# Mutations in a nanobody designed against an ArsR family regulator

The target was an ArsR family transcriptional regulator from Armatimonas.

Target sequence: MTNYTLDMPTLERIAPTIRVLSHPLRLRILDFLEKSGSPQRVTEIVDASEGAQQAIVSQQLKIMRDSGILSAERRGNCVYYSISNRASLYFLDCIRTHESN

Starting nanobody, numbered sequentially: EVQLVESGGGLVQPGGSLRLSCAASGFDLQYILSIGWVRRAPGKGEELVARISPIDGSTSYADSVKGRFTISADISKNTAYLQMNSLRVEDTAVYYCARSNLLRADSVSEWAYWGQGTLVTVSS

Predicted structure:
């Protein structure tokens, strides 16, 4: 018996999350949200996205929310996004750890 | 706007206990990878004492404090704690709270947003 084998149900559950995160702008958004440490408005996320258009960023935010990676919360006239998926944070840490050397 | 404010330091005899608090503002502990404690003793450099990742509760400690210190986080109060038991004279230091965007930040240079520090003096 080996502790190294993942079963297929686990792989089927995780693969969609990995597919969604396999996108540079979504990774940029994830990186910004974790560094901020608090929910952020769409305009703040756009400002952090290094020239991406607001419509494009809004589309990525919706995709990430619909997949369960982000949560959206309405506060007054603004919608705020935050990271709500633990696996996404572990993935971000992996990228940072391997790219920082 | 991000701030960490330490409290709970003081004078204690060897063998005593103290609990340090680190109140966070400008961010929520539940959204970050690591918060921890660094200490600086007189005439010495910085030592990473303890780290906790609020997302999964994982912790690590310096060998010098293992078994004596316990780090914890209370998300509802946005506060991290360091319970220090069986204190020794060599634990005398200014204790700083800090955060990191790495889960396993093991170098002091990977820590940011240092608080003002709280002095712990252990002497008889």
């Amino acid at each position: 018996m080996t502790n190294y084998t993942l079963d297929m149900p686990t792989l089927e559950r995780i693969a969609p999350t990995i597919r969604v995160l396999s996108h540079p702008l979504r990774l940029r958004i994830l990186d910004f949200l974790e560094k901020s440490g608090s929910p952020q408005r769409v305009t703040e996320i756009v400002d952090a996205s290094e020239g991406a258009q607001q419509a494009i960023v809004s589309q990525q935010l919706k995709i990430m929310r619909d997949s369960g990676i982000l949560s959206a919360e309405r506060r007054g006239n603004c919608v705020y996004y935050s990271i709500s998926n633990r696996a996404s944070l572990y993935f971000l840490d992996c990228i940072r750890t391997h790219e920082s050397n | 706007e991000v701030q960490l404010v330490e409290s709970g330091g003081g004078l204690v005899q060897p063998g005593g206990s103290l609990r340090l608090s680190c109140a966070a503002s400008g961010f929520d502990l539940q959204y970050i990878l690591s918060i921890g404690w660094v200490r600086r003793a007189p005439g010495k450099g910085e030592e990473l004492v303890a780290r906790i990742s609020p997302i999964d509760g994982s912790t690590s400690y310096a060998d010098s404090v293992k078994g004596r210190f316990t780090i914890s986080a209370d998300i509802s109060k946005n506060t991290a704690y360091l319970q220090m038991n069986s204190l020794r004279v060599e634990d005398t230091a200014v204790y700083y709270c800090a955060r990191s965007n790495l889960l396993r930040a093991d170098s002091v240079s990977e820590w940011a947003y240092w608080g003002q520090g709280t002095l712990v003096t252990v002497s008889s």

All structures and outcomes described here were computed, and none was measured.

## Round 1: Ile55Pro and Asn101Tyr

The binder bearing Ile55Pro and Asn101Tyr was predicted to perform like the starting sequence, which remained the working design. In CDR2, proline gave up isoleucine's backbone hydrogen bond to target Arg86 and its packing against Leu89 and Tyr90. In CDR3, tyrosine kept the backbone hydrogen bond to target Arg96 and added packing against Lys35, while binder Arg99 engaged target Glu34. Losses and gains may have cancelled.

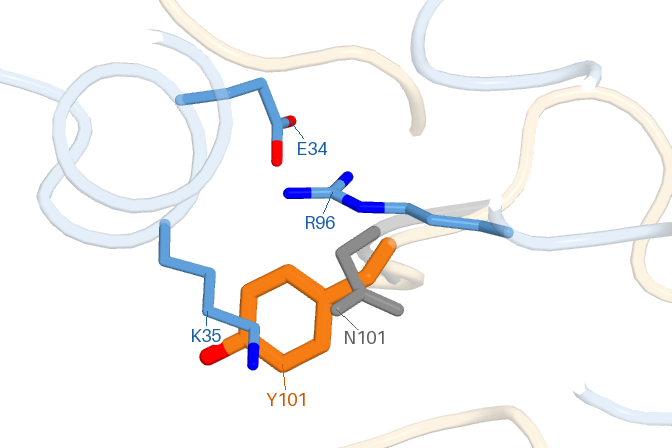
Asn101Tyr, with the old side chain in gray, the new one in orange, and target Glu34, Lys35 and Arg96 in blue. In every panel, a dashed line is a polar contact in that particular model; a bond that most other predictions lack is treated as absent in the text.

## Round 2: Asn101Phe

With Asn101Phe, the complex was predicted to form far more readily, and this variant became the working design. Phenylalanine preserved asparagine's backbone hydrogen bond to target Arg96 and also lay against Lys35, whose long aliphatic stem suits an aromatic ring. Binder Arg99 gained a salt bridge with target Glu34 and a hydrogen bond to its backbone, so part of the benefit may have been indirect.

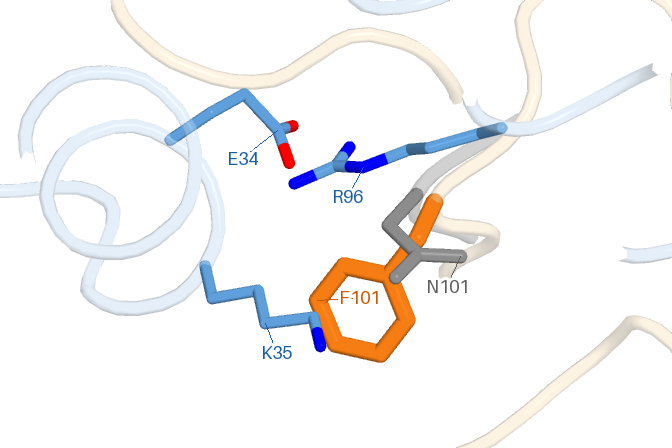
Asn101Phe with target Glu34, Lys35 and Arg96.

## Round 3: Gly26Pro

Gly26Pro made predicted binding much weaker and was discarded. This CDR1 position only grazed the target, at Ser36 before and Ser38 afterwards, so contacts did not explain the loss. Proline may have excluded a loop conformation open to glycine.

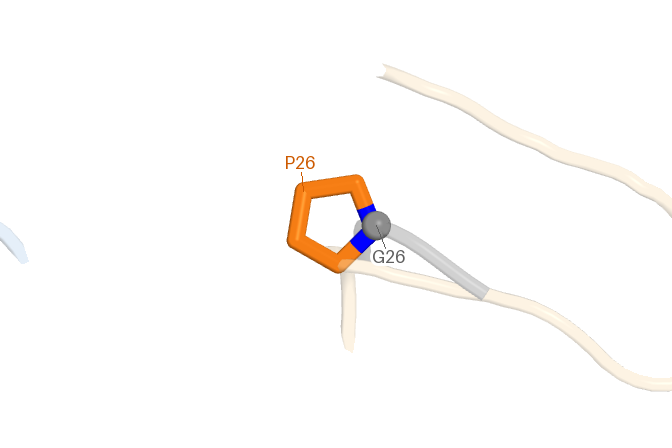
Gly26Pro, with no target residue near enough to be drawn.

## Round 4: Ile32Arg

The binder bearing Ile32Arg was predicted to fall far short of the working design and was set aside. Ile32 in CDR1 had only brushed target Glu34 and Gly37, and the variant could not be placed reliably on the target. A long, charged side chain may have disturbed hydrophobic packing that supported the loop.

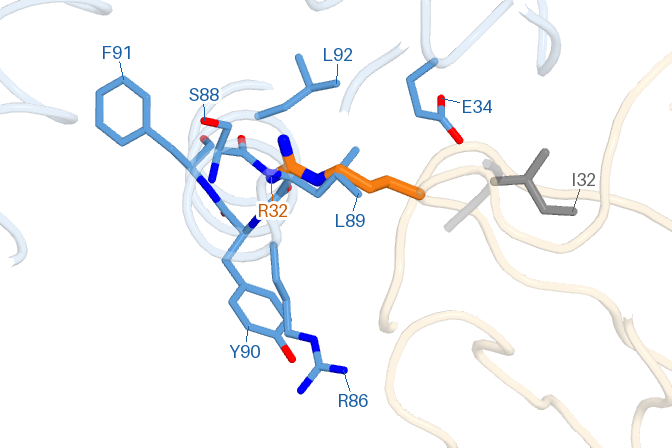
Ile32Arg laid onto the earlier design's pose, with target residues including Glu34, Arg86, Leu89 and Tyr90.

## Round 5: Asp28Glu and Phe101Ser

After Asp28Glu and Phe101Ser, the complex was expected to form about as readily, and the working design stayed unchanged. Glu28 in CDR1 kept aspartate's main-chain hydrogen bond with target Gly37. Ser101 retained the backbone bond to target Arg96 but traded packing against Lys35 for a hydrogen bond to Glu34, and binder Arg99 lost its salt bridge. Either serine's new bond or Glu28 may have compensated.

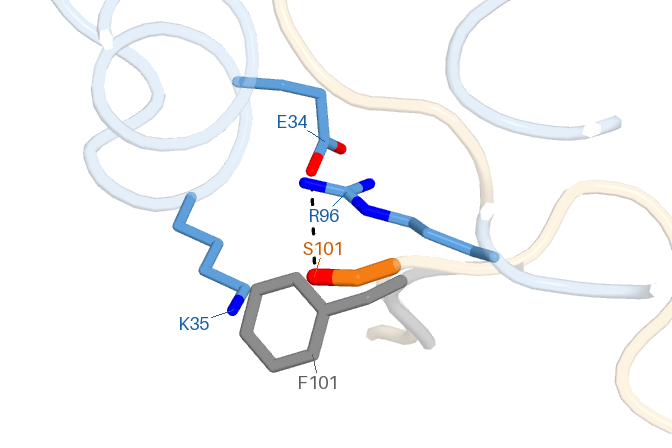
Phe101Ser with target Glu34, Lys35 and Arg96.

## Round 6: Gln30Glu and Phe101Ser

Gln30Glu and Phe101Ser made modelled binding much weaker, and neither was kept. Ser101 made the same exchange as in round 5, again with loss of binder Arg99's salt bridge. Position 30 in CDR1 had no persistent target contact before or after. The contrast between these rounds suggested a cost from the new negative charge, the absence of Glu28, or both, but the contacts did not account for it.

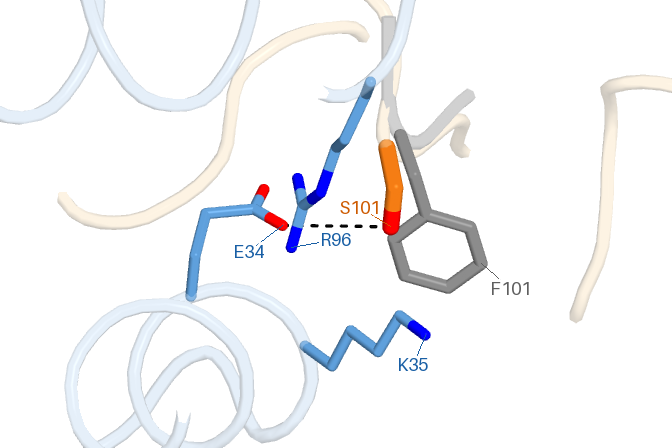
Phe101Ser beside target Glu34, Lys35 and Arg96.

## Round 7: Ile55Phe and Leu103Ile

The binder bearing Ile55Phe and Leu103Ile was predicted to outperform the working design and replaced it. Phe55 kept the backbone hydrogen bond to target Arg86 and the packing against Leu89 and Tyr90. It also rested against Arg86, whose flat, charged group can pair favorably with an aromatic ring. Ile103 in CDR3 reproduced leucine's packing against target Tyr90 and Asp93 and its backbone bond to Asp93. Neither mutation's contribution was isolated.

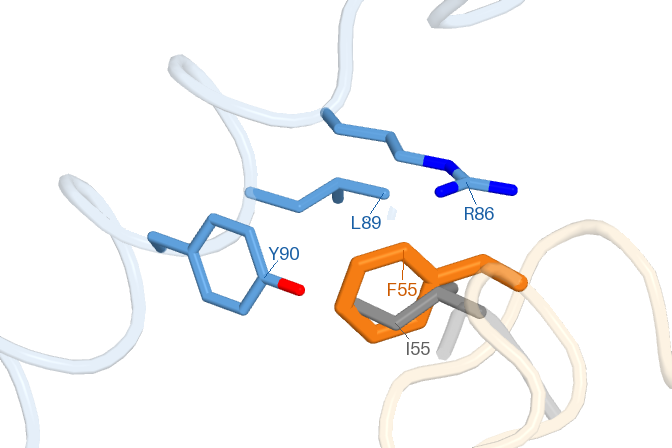
Ile55Phe with target Arg86, Leu89 and Tyr90.

## Round 8: Phe27Leu and Asp56Gly

With Phe27Leu and Asp56Gly, the complex was predicted to form far less readily, and both were dropped. Phe27 in CDR1 had covered target Gly37, while Asp56 in CDR2 had leaned against target Arg86 and Tyr90 and hydrogen-bonded to the latter. The variant had no dependable binding pose. Loss of the ring, loss of the carboxylate or added loop flexibility could each have contributed.

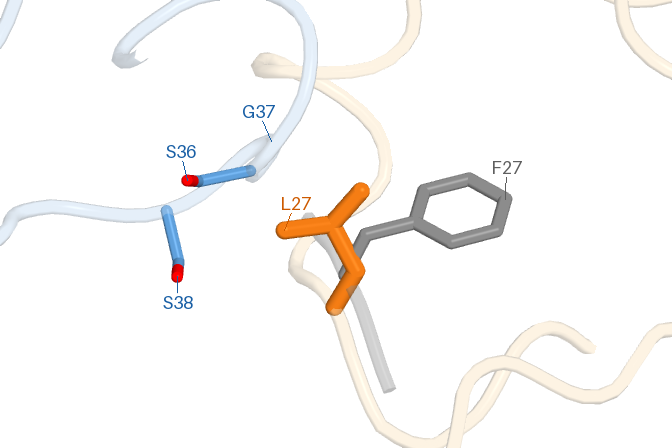
Phe27Leu laid onto the earlier design's pose, with target Ser36, Gly37 and Ser38.

## Round 9: Asp28Glu and Ser53Ala

Asp28Glu and Ser53Ala made predicted binding stronger, and both entered the working design. Glu28 preserved the main-chain hydrogen bond with target Gly37, and position 53 in CDR2 made no lasting target contact as serine or alanine. Binder Tyr31 lost its packing against target Ser38. The contacts did not explain the gain, which may have come from a change in the loops' preferred shapes.

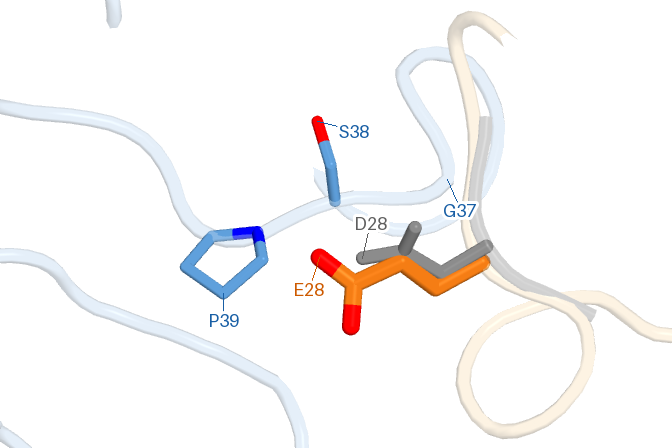
Asp28Glu with target Gly37, Ser38 and Pro39.

## Round 10: Phe55Leu and Ile103Leu

The binder bearing Phe55Leu and Ile103Leu was predicted to underperform the working design by a wide margin and was rejected. Leu55 still met target Arg86, Leu89 and Tyr90, and Leu103 still met target Tyr90 and Asp93, with backbone hydrogen bonds intact. Since the partners were unchanged, the difference may have lain in how closely a flat ring at 55 or a beta-branched side chain at 103 fitted the helix.

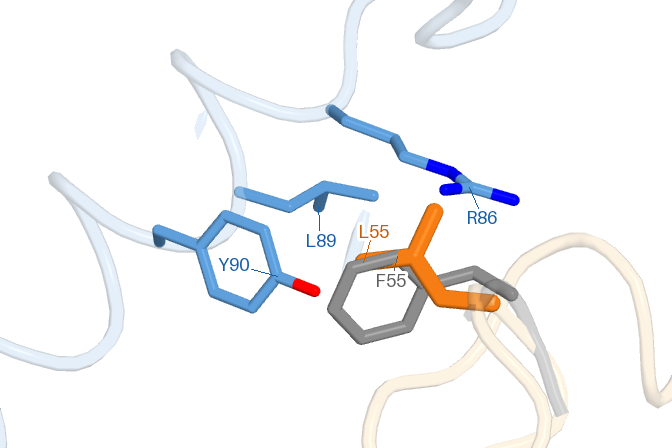
Phe55Leu with target Arg86, Leu89 and Tyr90.

## Round 11: Ile32Tyr and Phe55Val

After Ile32Tyr and Phe55Val, the complex was expected to form much less readily, so the working design stood. Ile32 had lightly touched target Glu34 and Gly37, and Phe55 had spanned target Arg86, Leu89 and Tyr90. No trustworthy arrangement emerged for the variant. Tyrosine may have crowded CDR1, or valine may have been too short to cover the helix.

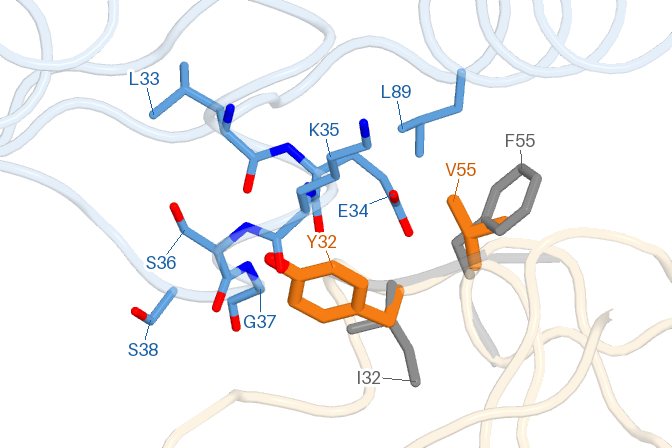
Ile32Tyr and Phe55Val laid onto the earlier design's pose, with target Leu33 through Ser38 and Leu89.

## Round 12: Gly26Ala and Tyr31Gln

Gly26Ala and Tyr31Gln made computed binding much weaker and were not retained. Gly26 had skimmed target Ser36, and Tyr31 had lain against target Gly37, Pro39 and Ser82, but the variant's placement was uncertain. Aromatic rings stack well on proline, so glutamine may have been a poor substitute. Losing the flexible glycine, as in round 3, was also a plausible cause.

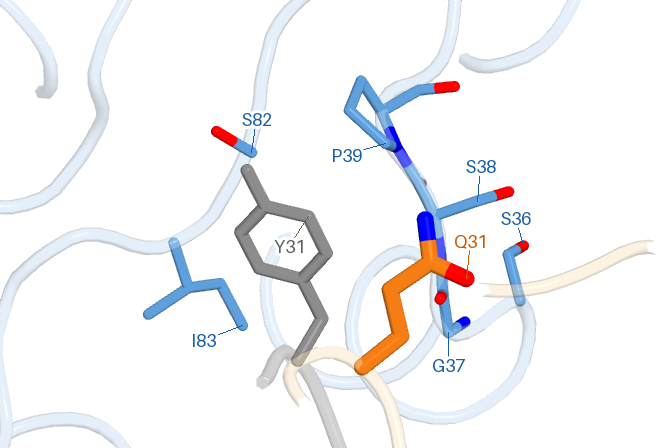
Tyr31Gln laid onto the earlier design's pose, with target residues including Gly37, Pro39 and Ser82.

## Round 13: Asp56Met

The binder bearing Asp56Met was predicted to perform far worse than the working design, so aspartate stayed. Aspartate had both packed against and hydrogen-bonded to target Tyr90. Methionine spread across target Arg86, Leu89 and Tyr90 but lost the hydrogen bond. That bond, or the negative charge near target Arg86, probably mattered more than broader hydrophobic contact.

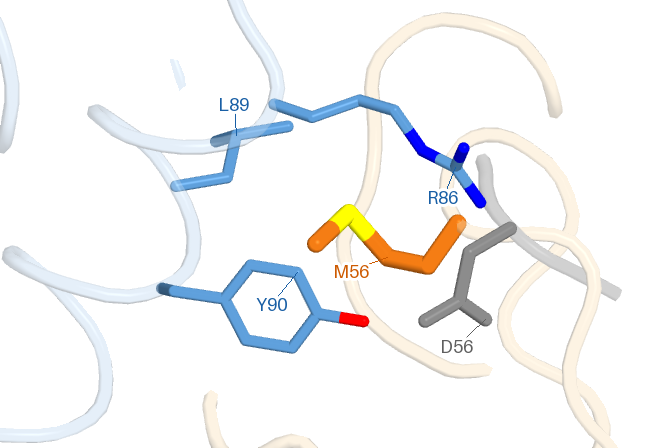
Asp56Met with target Arg86, Leu89 and Tyr90.

## Round 14: Leu33Arg and Ile103Leu

With Leu33Arg and Ile103Leu, the complex was predicted to form far less readily, and neither was carried forward. Binder Leu33 in CDR1 had sat among target Glu34, Leu89 and Asp93, with a backbone hydrogen bond to Glu34, while Ile103 had engaged target Tyr90 and Asp93. The new contacts could not be assigned with confidence. Despite the nearby acids, arginine may have been too long or polar for this space, although Leu103 could have shared responsibility.

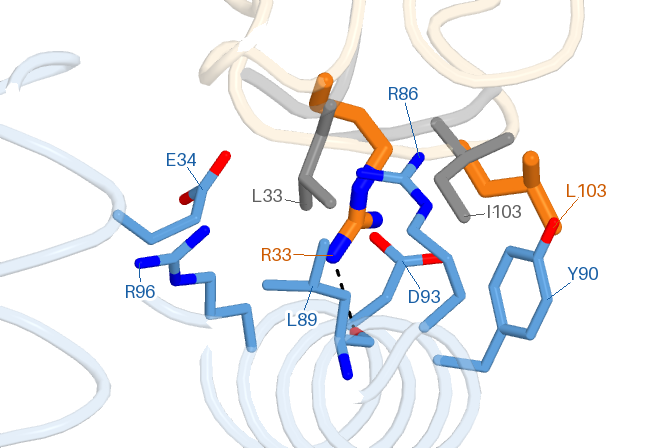
Leu33Arg and Ile103Leu with target Glu34, Arg86, Leu89, Tyr90, Asp93 and Arg96.

## Round 15: Glu28Phe and Leu33Phe

Glu28Phe and Leu33Phe made predicted binding weaker and were discarded. Both positions kept their earlier contacts. Phe28 added packing against target Ser38, as did binder Tyr31, and Phe33 reached target Leu92. These additions did not explain the decline, which might have reflected crowding at 33 or the loss of an acidic side chain at 28.

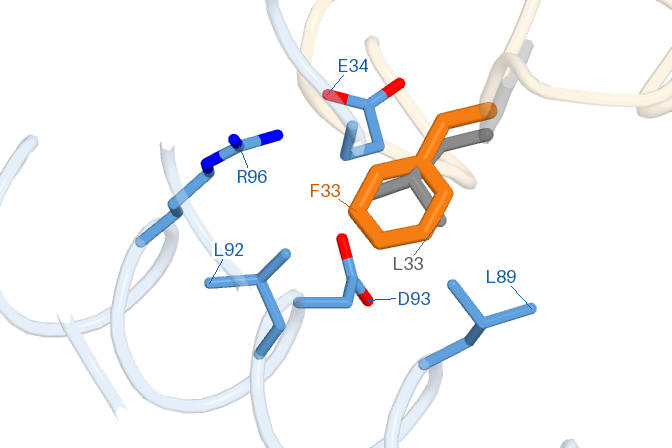
Leu33Phe with target Glu34, Leu89, Leu92, Asp93 and Arg96.

## Round 16: Tyr31Asn and Phe55Trp

The binder bearing Tyr31Asn and Phe55Trp trailed far behind the working design in the predictions and was not adopted. Tyr31 had covered target Gly37, Pro39 and Ser82, and Phe55 had covered target Arg86, Leu89 and Tyr90. The variant's orientation was unresolved. As in round 12, a smaller amide replaced the ring at 31 and may have removed useful packing, but tryptophan could also have been too bulky at 55.

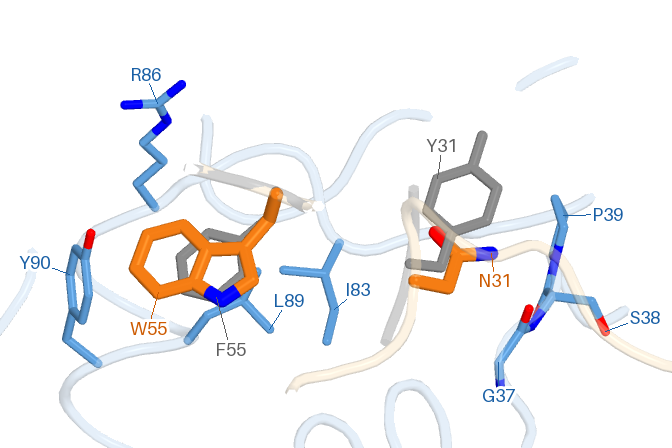
Tyr31Asn and Phe55Trp laid onto the earlier design's pose, with target residues including Gly37, Pro39, Arg86, Leu89 and Tyr90.

## Round 17: Ile32Val and Ile103Leu

After Ile32Val and Ile103Leu, the complex was expected to form less readily, and the working design was kept. Val32 still grazed target Glu34 and Gly37, and Leu103 preserved the contacts with target Tyr90 and Asp93, leaving no evident cause. Every return to Leu103 had accompanied a decline, suggesting a preference for isoleucine, though always alongside another mutation.

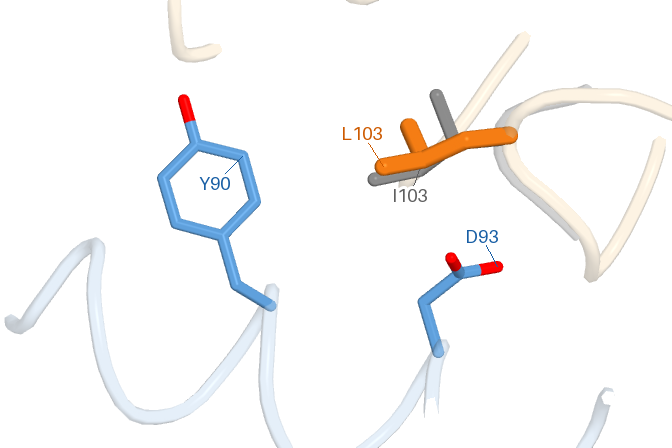
Ile103Leu with target Tyr90 and Asp93.

## The final design and what the predictions favored

The best design, from round 9, carried Asp28Glu, Ser53Ala, Ile55Phe, Asn101Phe and Leu103Ile. It was predicted to bind far better than the starting nanobody, through a confidently modelled interface.

Final sequence: EVQLVESGGGLVQPGGSLRLSCAASGFELQYILSIGWVRRAPGKGEELVARIAPFDGSTSYADSVKGRFTISADISKNTAYLQMNSLRVEDTAVYYCARSFLIRADSVSEWAYWGQGTLVTVSS

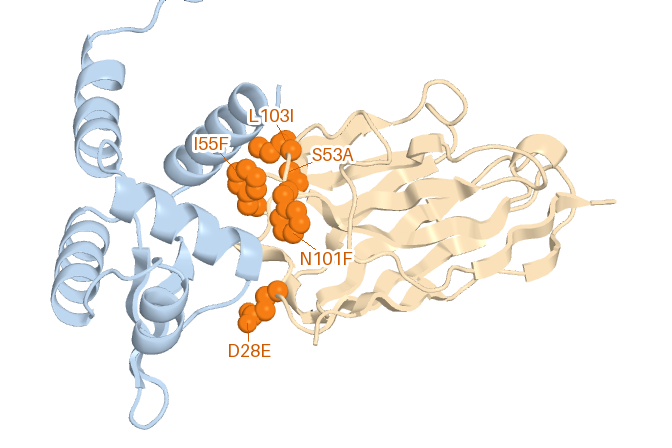
The whole final complex, with the target in pale blue, the binder in pale orange and side chains that differ from the start as orange spheres.

Along the target's helical surface at Arg86, Leu89, Tyr90 and Asp93, the predictions favored closely sized hydrophobic binder residues: Leu33, Phe55 and Ile103, each varied only in paired mutations. Beside them, they favored a short, acidic Asp56 hydrogen-bonded to target Tyr90.

Around target Glu34, Lys35 and Arg96, they favored an aromatic Phe101 on the binder, the clearest single gain, although serine was tolerated alongside Glu28. Binder Arg99 supplied a positive charge for target Glu34, and binder Leu102 packed against target Arg96, but neither was varied. Over the target's Gly37–Pro39 loop, the favored binders kept aromatic Phe27 and Tyr31 and an acidic residue at 28 that bonded through its backbone.

The predictions argued against proline at binder position 26, arginine at 32 and methionine at 56. With less certainty, they disfavored removing the rings at 27, 31 or 55, enlarging 33 or 55, and adding negative charge at 30. Extra contacts did not reliably improve predicted binding, and binder residues that scarcely met the target, notably Gly26 and Ile32, appeared worth preserving.